Mutations in a minibinder against a bacterial pseudouridine synthase

The binder covered a surface of a bacterial pseudouridine synthase made up of a loop bearing methionine, leucine and proline, together with nearby helices and loops rich in charged side chains. The binder itself was a helical protein of 94 residues. All structures and changes in binding described here were predicted by computation, and none was measured.

Target sequence: MNDSLLRINRYLALCGLGSRRECESIVLEGRVAVNGTQVETLSFKVDREKDSVSVNGTKVKPSEEHLYIMLNKPPGYVVSRDGEGLKSVYELLTGQPKNLAYAGRLDTASEGLLLFSTNGEFINRLTHPRYGFSKIYLVTVDSPLSEAARQTFRRGIRLEEGMTLPAQIEAIAPGGTQYRIILHEGKNRQIRRMMEALGVKVLRIRRVAYGNLTLGNLKSGLFRHLTENELRKLKRDLKLPLI

Starting binder sequence: MRYEFMTEDELYQEARRKIIEISQLYYDILNLLEKLPDKEEARRIRRIIKAINDIAQLTFFHGPPLGISDEEAIEIFERFLEKLERIREEVKGR

Here is the predicted structure of the unmutated complex.
């Protein structure tokens, strides 16, 4: 088999034009030419080494390197490609290729560190429960938690899916309503459901760290590429090739 | 040997159940120690169970990068549970 052959929609996705489904639409709309000949079928295979592909008359070529991006997600944005009637986090990734995938989710009202990459294996391992990356949140609630409630949080709380893993929680100031929380899992609305079980309402959730990554000085609504050092450490922890 | 026919997901889920049990037992003992009249003995026991709990969490959350399989983690956790159960019974007897 010729390993340089790719289905046309996959080739376009590697060029950064969108998800594979979005690239299917581009092909079916007749906007793609290969070696000057229009292609309208999804069965067409491109030889990435010798074929010339264009979209709307402009040549496209697969990116040679993956992208790794950190976003400081503001509240009110949905972690979804289409927004579902709300503002999508993809609106914030200005100038970036459309084939970025997000690593995990944050609720619309939640804020903070959200990772994106074009590397599917990176995304898959980063979010897989077996890797158990720590996630650090700053959480504000409507009333202080007792020591007994904090201890219950740490040892685990029964949710619909079962008991939560051991976790850490410390008040930022004695007697206050702001907490630093460390989790090693990300069940649907987990912090909110755990706090509801403890009898308090969550007012704000901000993820400030994911593994060895921190937001640092990255302002709300902005994104940046991971540094070489950040990426190297993370790839080692994920057992991925360093290059 | 009894784990040799389990899938990777089944091994992970078993290890997960055991780390939860260890955590719950650790906190149960902490609560018993608050009632123990001998404060020096309570501090000694607290340090021991804290070490067990910390090592268990390290093993589960950071074991894969260090080359510790879920099967190996389960074996470690079984020994920790036996130790913690013994400690709990000793504290109850006082």

In the starting model, the binder's first helix ran from target Arg130 past the Met163 to Pro166 loop to Arg155, while its second helix met target Leu165, His184 and Lys239. Each variant was made from the template, meaning the best design up to that point.

The binding prediction for R16N/F61Y was a large loss. Binder Arg16 had hydrogen-bonded to the backbone of target Met163, lain against Leu165 and formed a salt bridge with Glu185, while binder Phe61 had rested on Leu165 and His184. The variant could not be placed reliably. Asparagine, short and neutral, probably could not replace arginine, although the two mutations were not separated here.

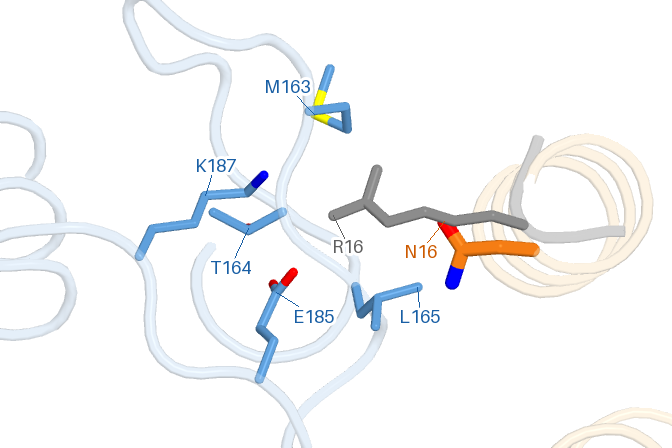
R16N laid onto the template's pose near target Met163, Leu165 and Glu185, with the old side chain gray, the new one orange and target residues blue. These views use one predicted model apiece and draw its polar contacts as dashes; a bond that most other predictions lack is treated as absent in the text.

Carrying F61Y alone, the modelled complex appeared less stable than the template. The tyrosine stayed against target His184 and hydrogen-bonded to the Pro166 backbone, but left Leu165. Binder Glu8 also lost its salt bridge to target Arg130. The new polar bond apparently did not repay the lost hydrophobic contact.

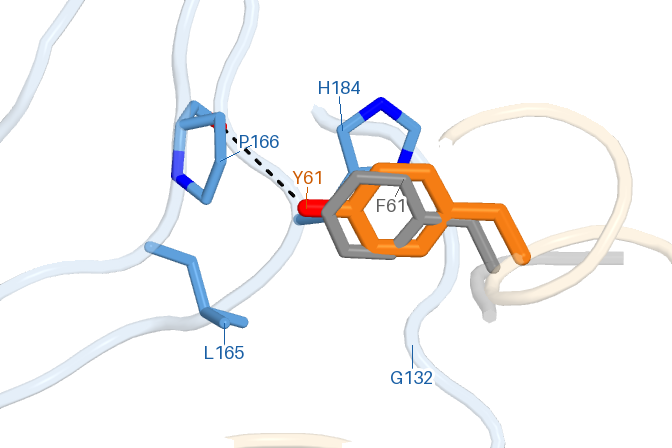
F61Y beside target Leu165, Pro166 and His184.

I20T/Y27S gave a binder predicted to be much looser than the template, with no dependable bound arrangement. In the first helix, Ile20 had covered target Met163 and Leu165, and Tyr27 had lain along target Gln151, Arg154 and Arg155. Smaller polar side chains presumably buried less surface, though the share of each mutation was unknown.

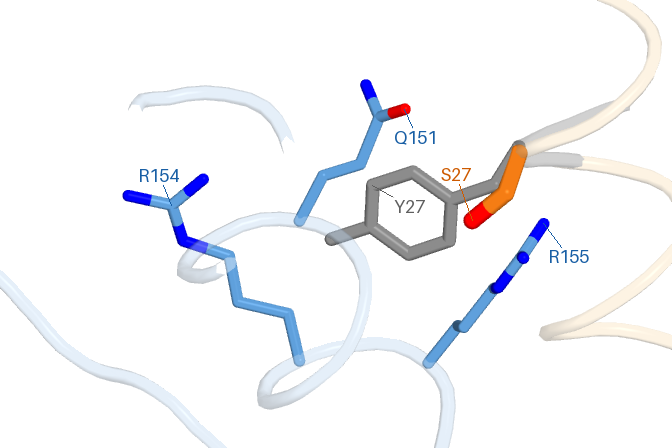
Y27S laid onto the template's pose near target Gln151, Arg154 and Arg155.

For D70N, in the third helix, the prediction was essentially no change. Binder Asp70 had only grazed target Arg130 and the asparagine made no lasting contact, so the charge seemed to matter little in this template.

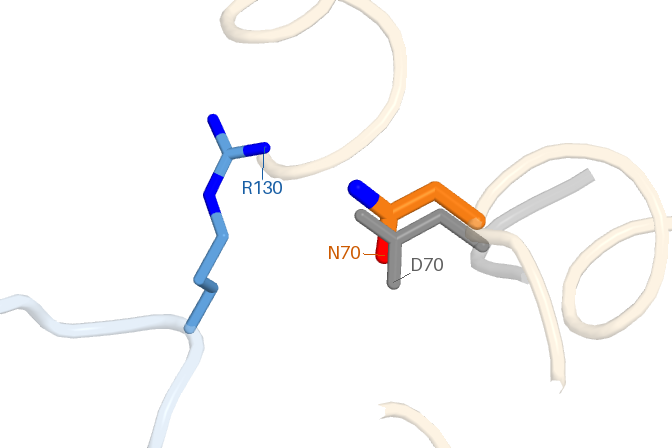
D70N with target Arg130.

With Q57M, in the second helix, the modelled complex appeared about as stable as the template. Methionine settled against target Pro166, which glutamine had only brushed, while the salt bridge from binder Glu8 to target Arg130 disappeared. The mutation was not kept.

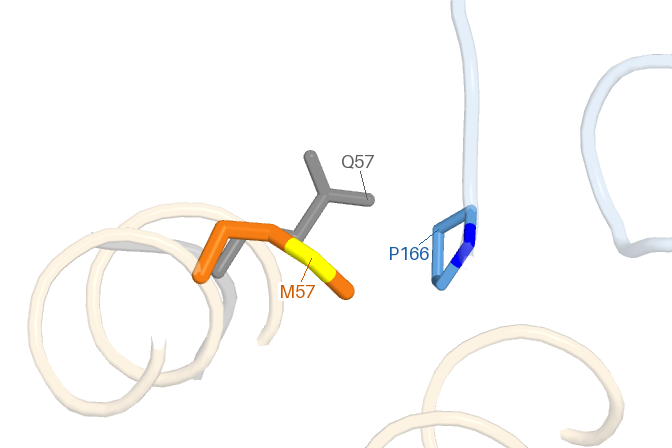
Q57M with target Pro166.

E8D produced a binder expected to be about as tight as the template, and was not retained. The shorter acid exchanged a salt bridge with target Arg130 for a backbone hydrogen bond to the same residue, suggesting that the bridge was dispensable.

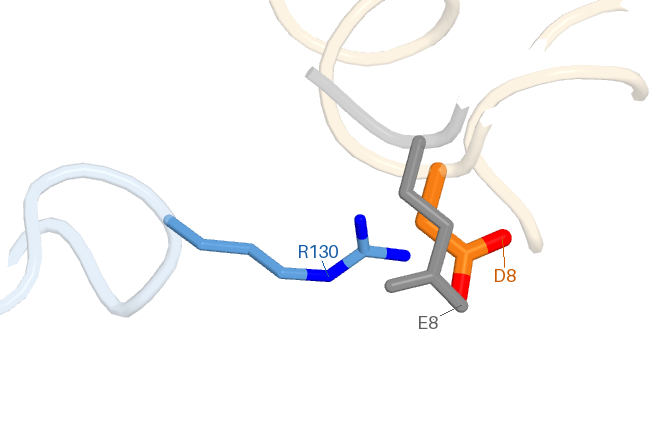
E8D with target Arg130.

The computed result for A15L was a large loss of binding. Binder Ala15, in the first helix, had no persistent contact with the target, and the variant could not be positioned with confidence. Contacts therefore did not explain the loss, though leucine may have crowded the binder's own fold.

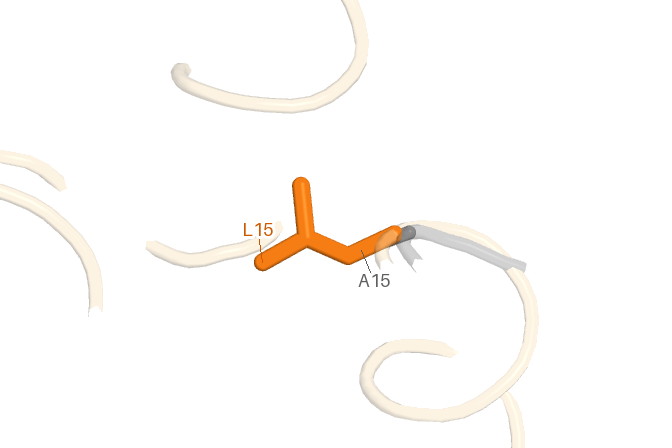
A15L laid onto the template's pose, with no target residue near enough to draw.

Carrying P65R, the modelled complex appeared more stable than the template. Binder Pro65, in the second helix, had scarcely reached target Asp237 and Lys239. The longer arginine hydrogen-bonded to the backbone of target Tyr131 and lay against Asp237, whose negative charge plausibly suited it. Elsewhere, binder Gln24 came to rest on target Arg155, and binder Glu8 lost its salt bridge. This variant became the template.

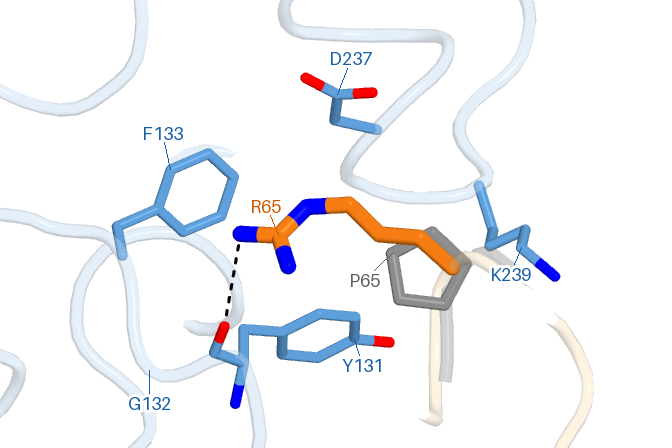
P65R with target Tyr131, Asp237 and Lys239.

Y12L yielded a binder predicted to be far looser than the template. The ring of binder Tyr12, in the first helix, had leaned on target Arg130, and with leucine no reliable complex emerged. A branched side chain may have been a poor substitute for a flat ring against arginine.

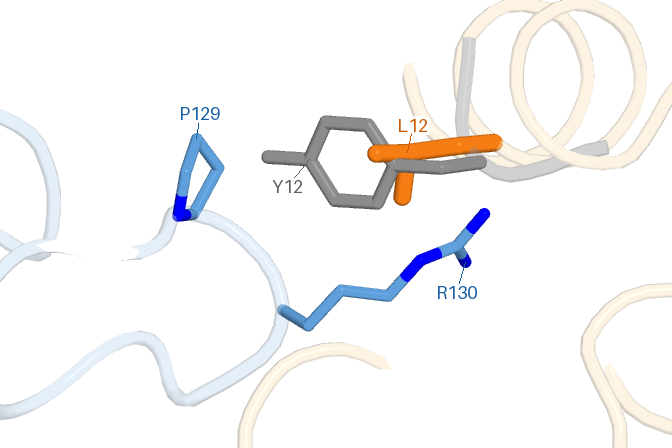
Y12L with target Pro129 and Arg130.

The binding prediction for N31E/P64V was a gain. Binder Asn31 had hardly met target Gln151, whereas glutamate formed a salt bridge with Arg155. Binder Pro64 had contacted target Arg130 and made a backbone hydrogen bond to Lys239; valine gave up that bond but nestled against Arg130, Tyr131 and Lys239. Either the charge pairing or the broader packing could have been responsible, and both mutations were carried forward.

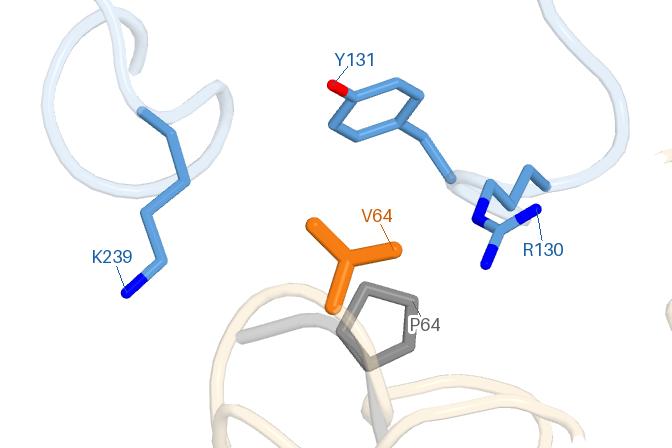
P64V with target Arg130, Tyr131 and Lys239.

With I20K, the modelled complex appeared much less stable than the template and had no well-defined arrangement. Binder Ile20 had sat on target Met163 and Leu165. Lysine would bring a charge onto this nonpolar patch, probably at a high cost in lost hydration.

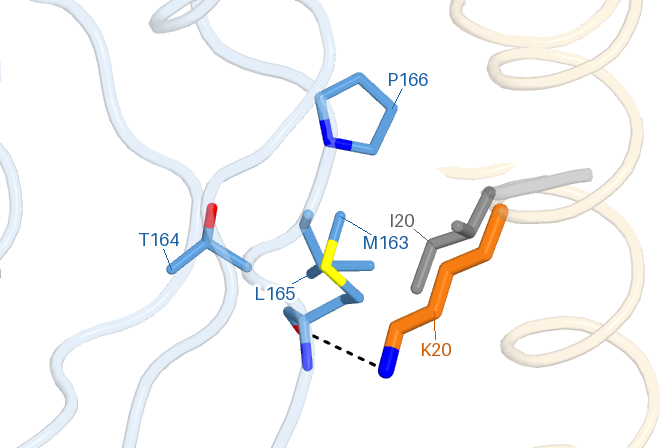
I20K with target Met163, Leu165 and Pro166.

E8V/Q24M gave a binder computed to be looser than the template. Binder Glu8 no longer held a steady contact, and valine in its place rested on target Arg130. Binder Gln24 had by now only skimmed target Arg155 and Met163, and methionine skimmed just Arg155. These small shifts did not explain the loss or assign it to either mutation.

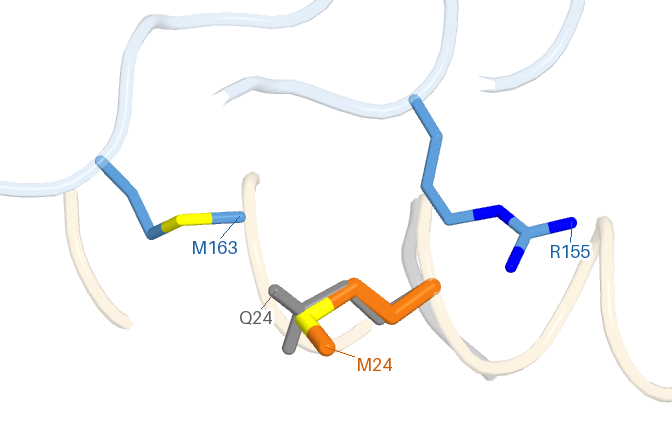
Q24M with target Arg155 and Met163.

For R16L, the prediction was a large loss, with no trustworthy placement of the binder. Leucine might still cover target Leu165, but its side chain could offer neither arginine's hydrogen bond to the Met163 backbone nor its salt bridge to Glu185. Together with the earlier asparagine variant, this suggested a need for both length and positive charge, despite the like charge of target Lys187 nearby.

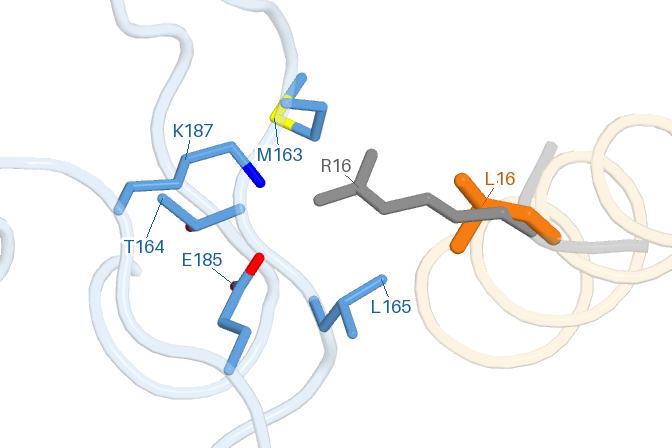
R16L with target Met163, Leu165, Glu185 and Lys187.

Carrying S23N, the modelled complex appeared far more stable than the template. Binder Ser23, in the first helix, had simply abutted target Pro166. Asparagine kept that contact and hydrogen-bonded to the backbone of target Arg154 and Arg155, while binder Gln57 closed onto Pro166. The longer amide probably reached main-chain groups that serine could not. This variant became the template.

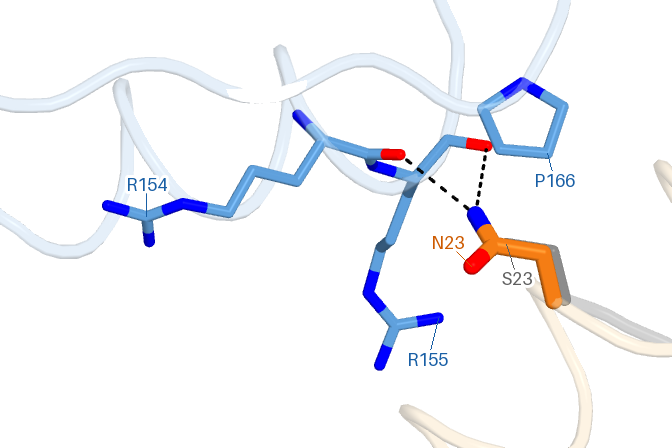
S23N with target Arg154, Arg155 and Pro166.

Y12H produced a binder expected to be about as tight as the template, and tyrosine was retained. Histidine lay against target Pro129 and Arg130 just as tyrosine had. Set beside the leucine result, this suggested that a flat aromatic ring mattered more than the hydroxyl.

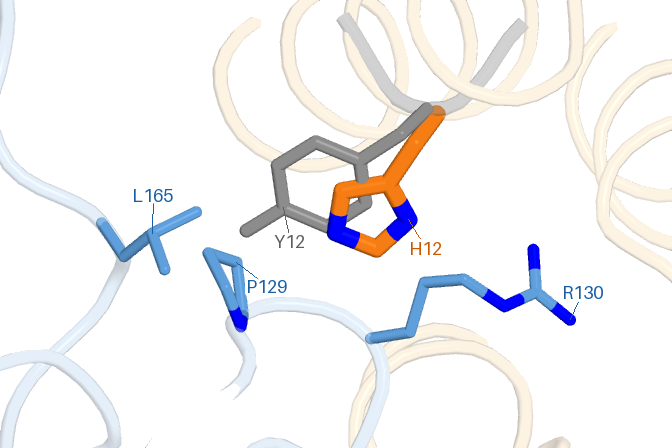
Y12H with target Pro129, Arg130 and Leu165.

The computed result for D28E/V64D was a large loss of binding. Binder Asp28 had formed a salt bridge with target Arg155, which the longer glutamate merely brushed. Binder Val64 had fitted against target Tyr131 and Arg130, whereas aspartate made only glancing contact with Lys239. A new hydrogen bond from binder Tyr12 to the backbone of target Pro129 evidently did not compensate, and either mutation could have done the damage.

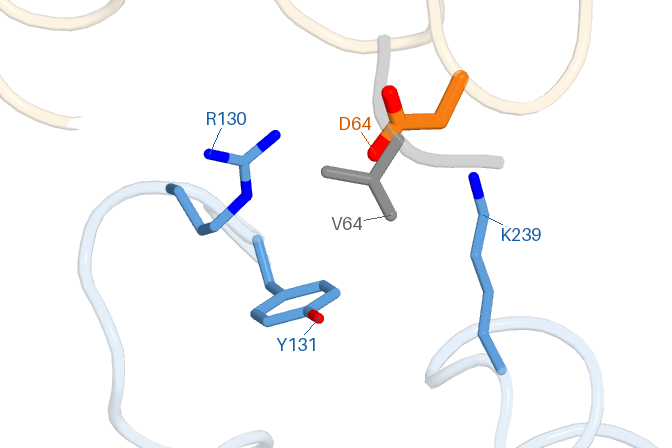
V64D with target Arg130, Tyr131 and Lys239.

The best design overall carried S23N/N31E/P64V/P65R. It was predicted to bind far better than the starting design, and its interface was modelled with confidence.

Final binder sequence: MRYEFMTEDELYQEARRKIIEINQLYYDILELLEKLPDKEEARRIRRIIKAINDIAQLTFFHGVRLGISDEEAIEIFERFLEKLERIREEVKGR

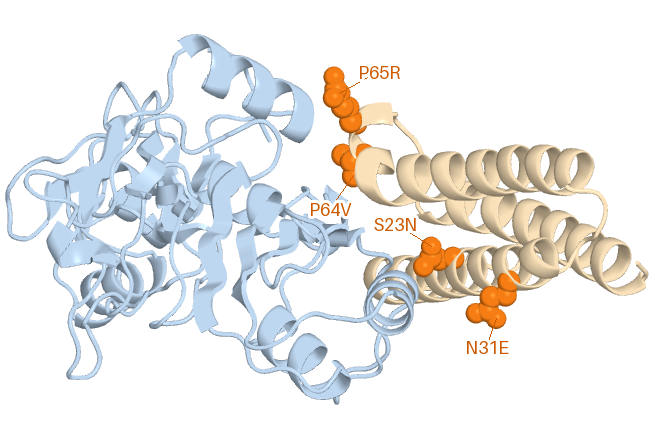
The whole final complex, with the target pale blue, the binder pale orange and the side chains that differ from the start as orange spheres.

Taken together, the predictions favored a nonpolar center with polar anchors around it. Binder Ile19, Ile20, Phe60 and Phe61 covered the target's Met163, Leu165 and Pro166. Beside them, the preferred residues were an arginine at binder position 16, reaching target Glu185 and the Met163 backbone, and an asparagine at 23, bonding to the backbone of target Arg154 and Arg155. Target Arg155 was also met by binder Tyr27 and the acids Asp28 and Glu31, although none of these was varied alone. Toward target Arg130, Tyr131 and Asp237, the models favored an aromatic ring at binder position 12, arginine at 65 and, on the evidence of paired mutations only, a compact nonpolar residue at 64. They disfavored a charged or small polar residue at 20, shorter neutral residues at 16, leucine at 12 or 15, a hydroxyl on Phe61, and the combinations E8V/Q24M and D28E/V64D.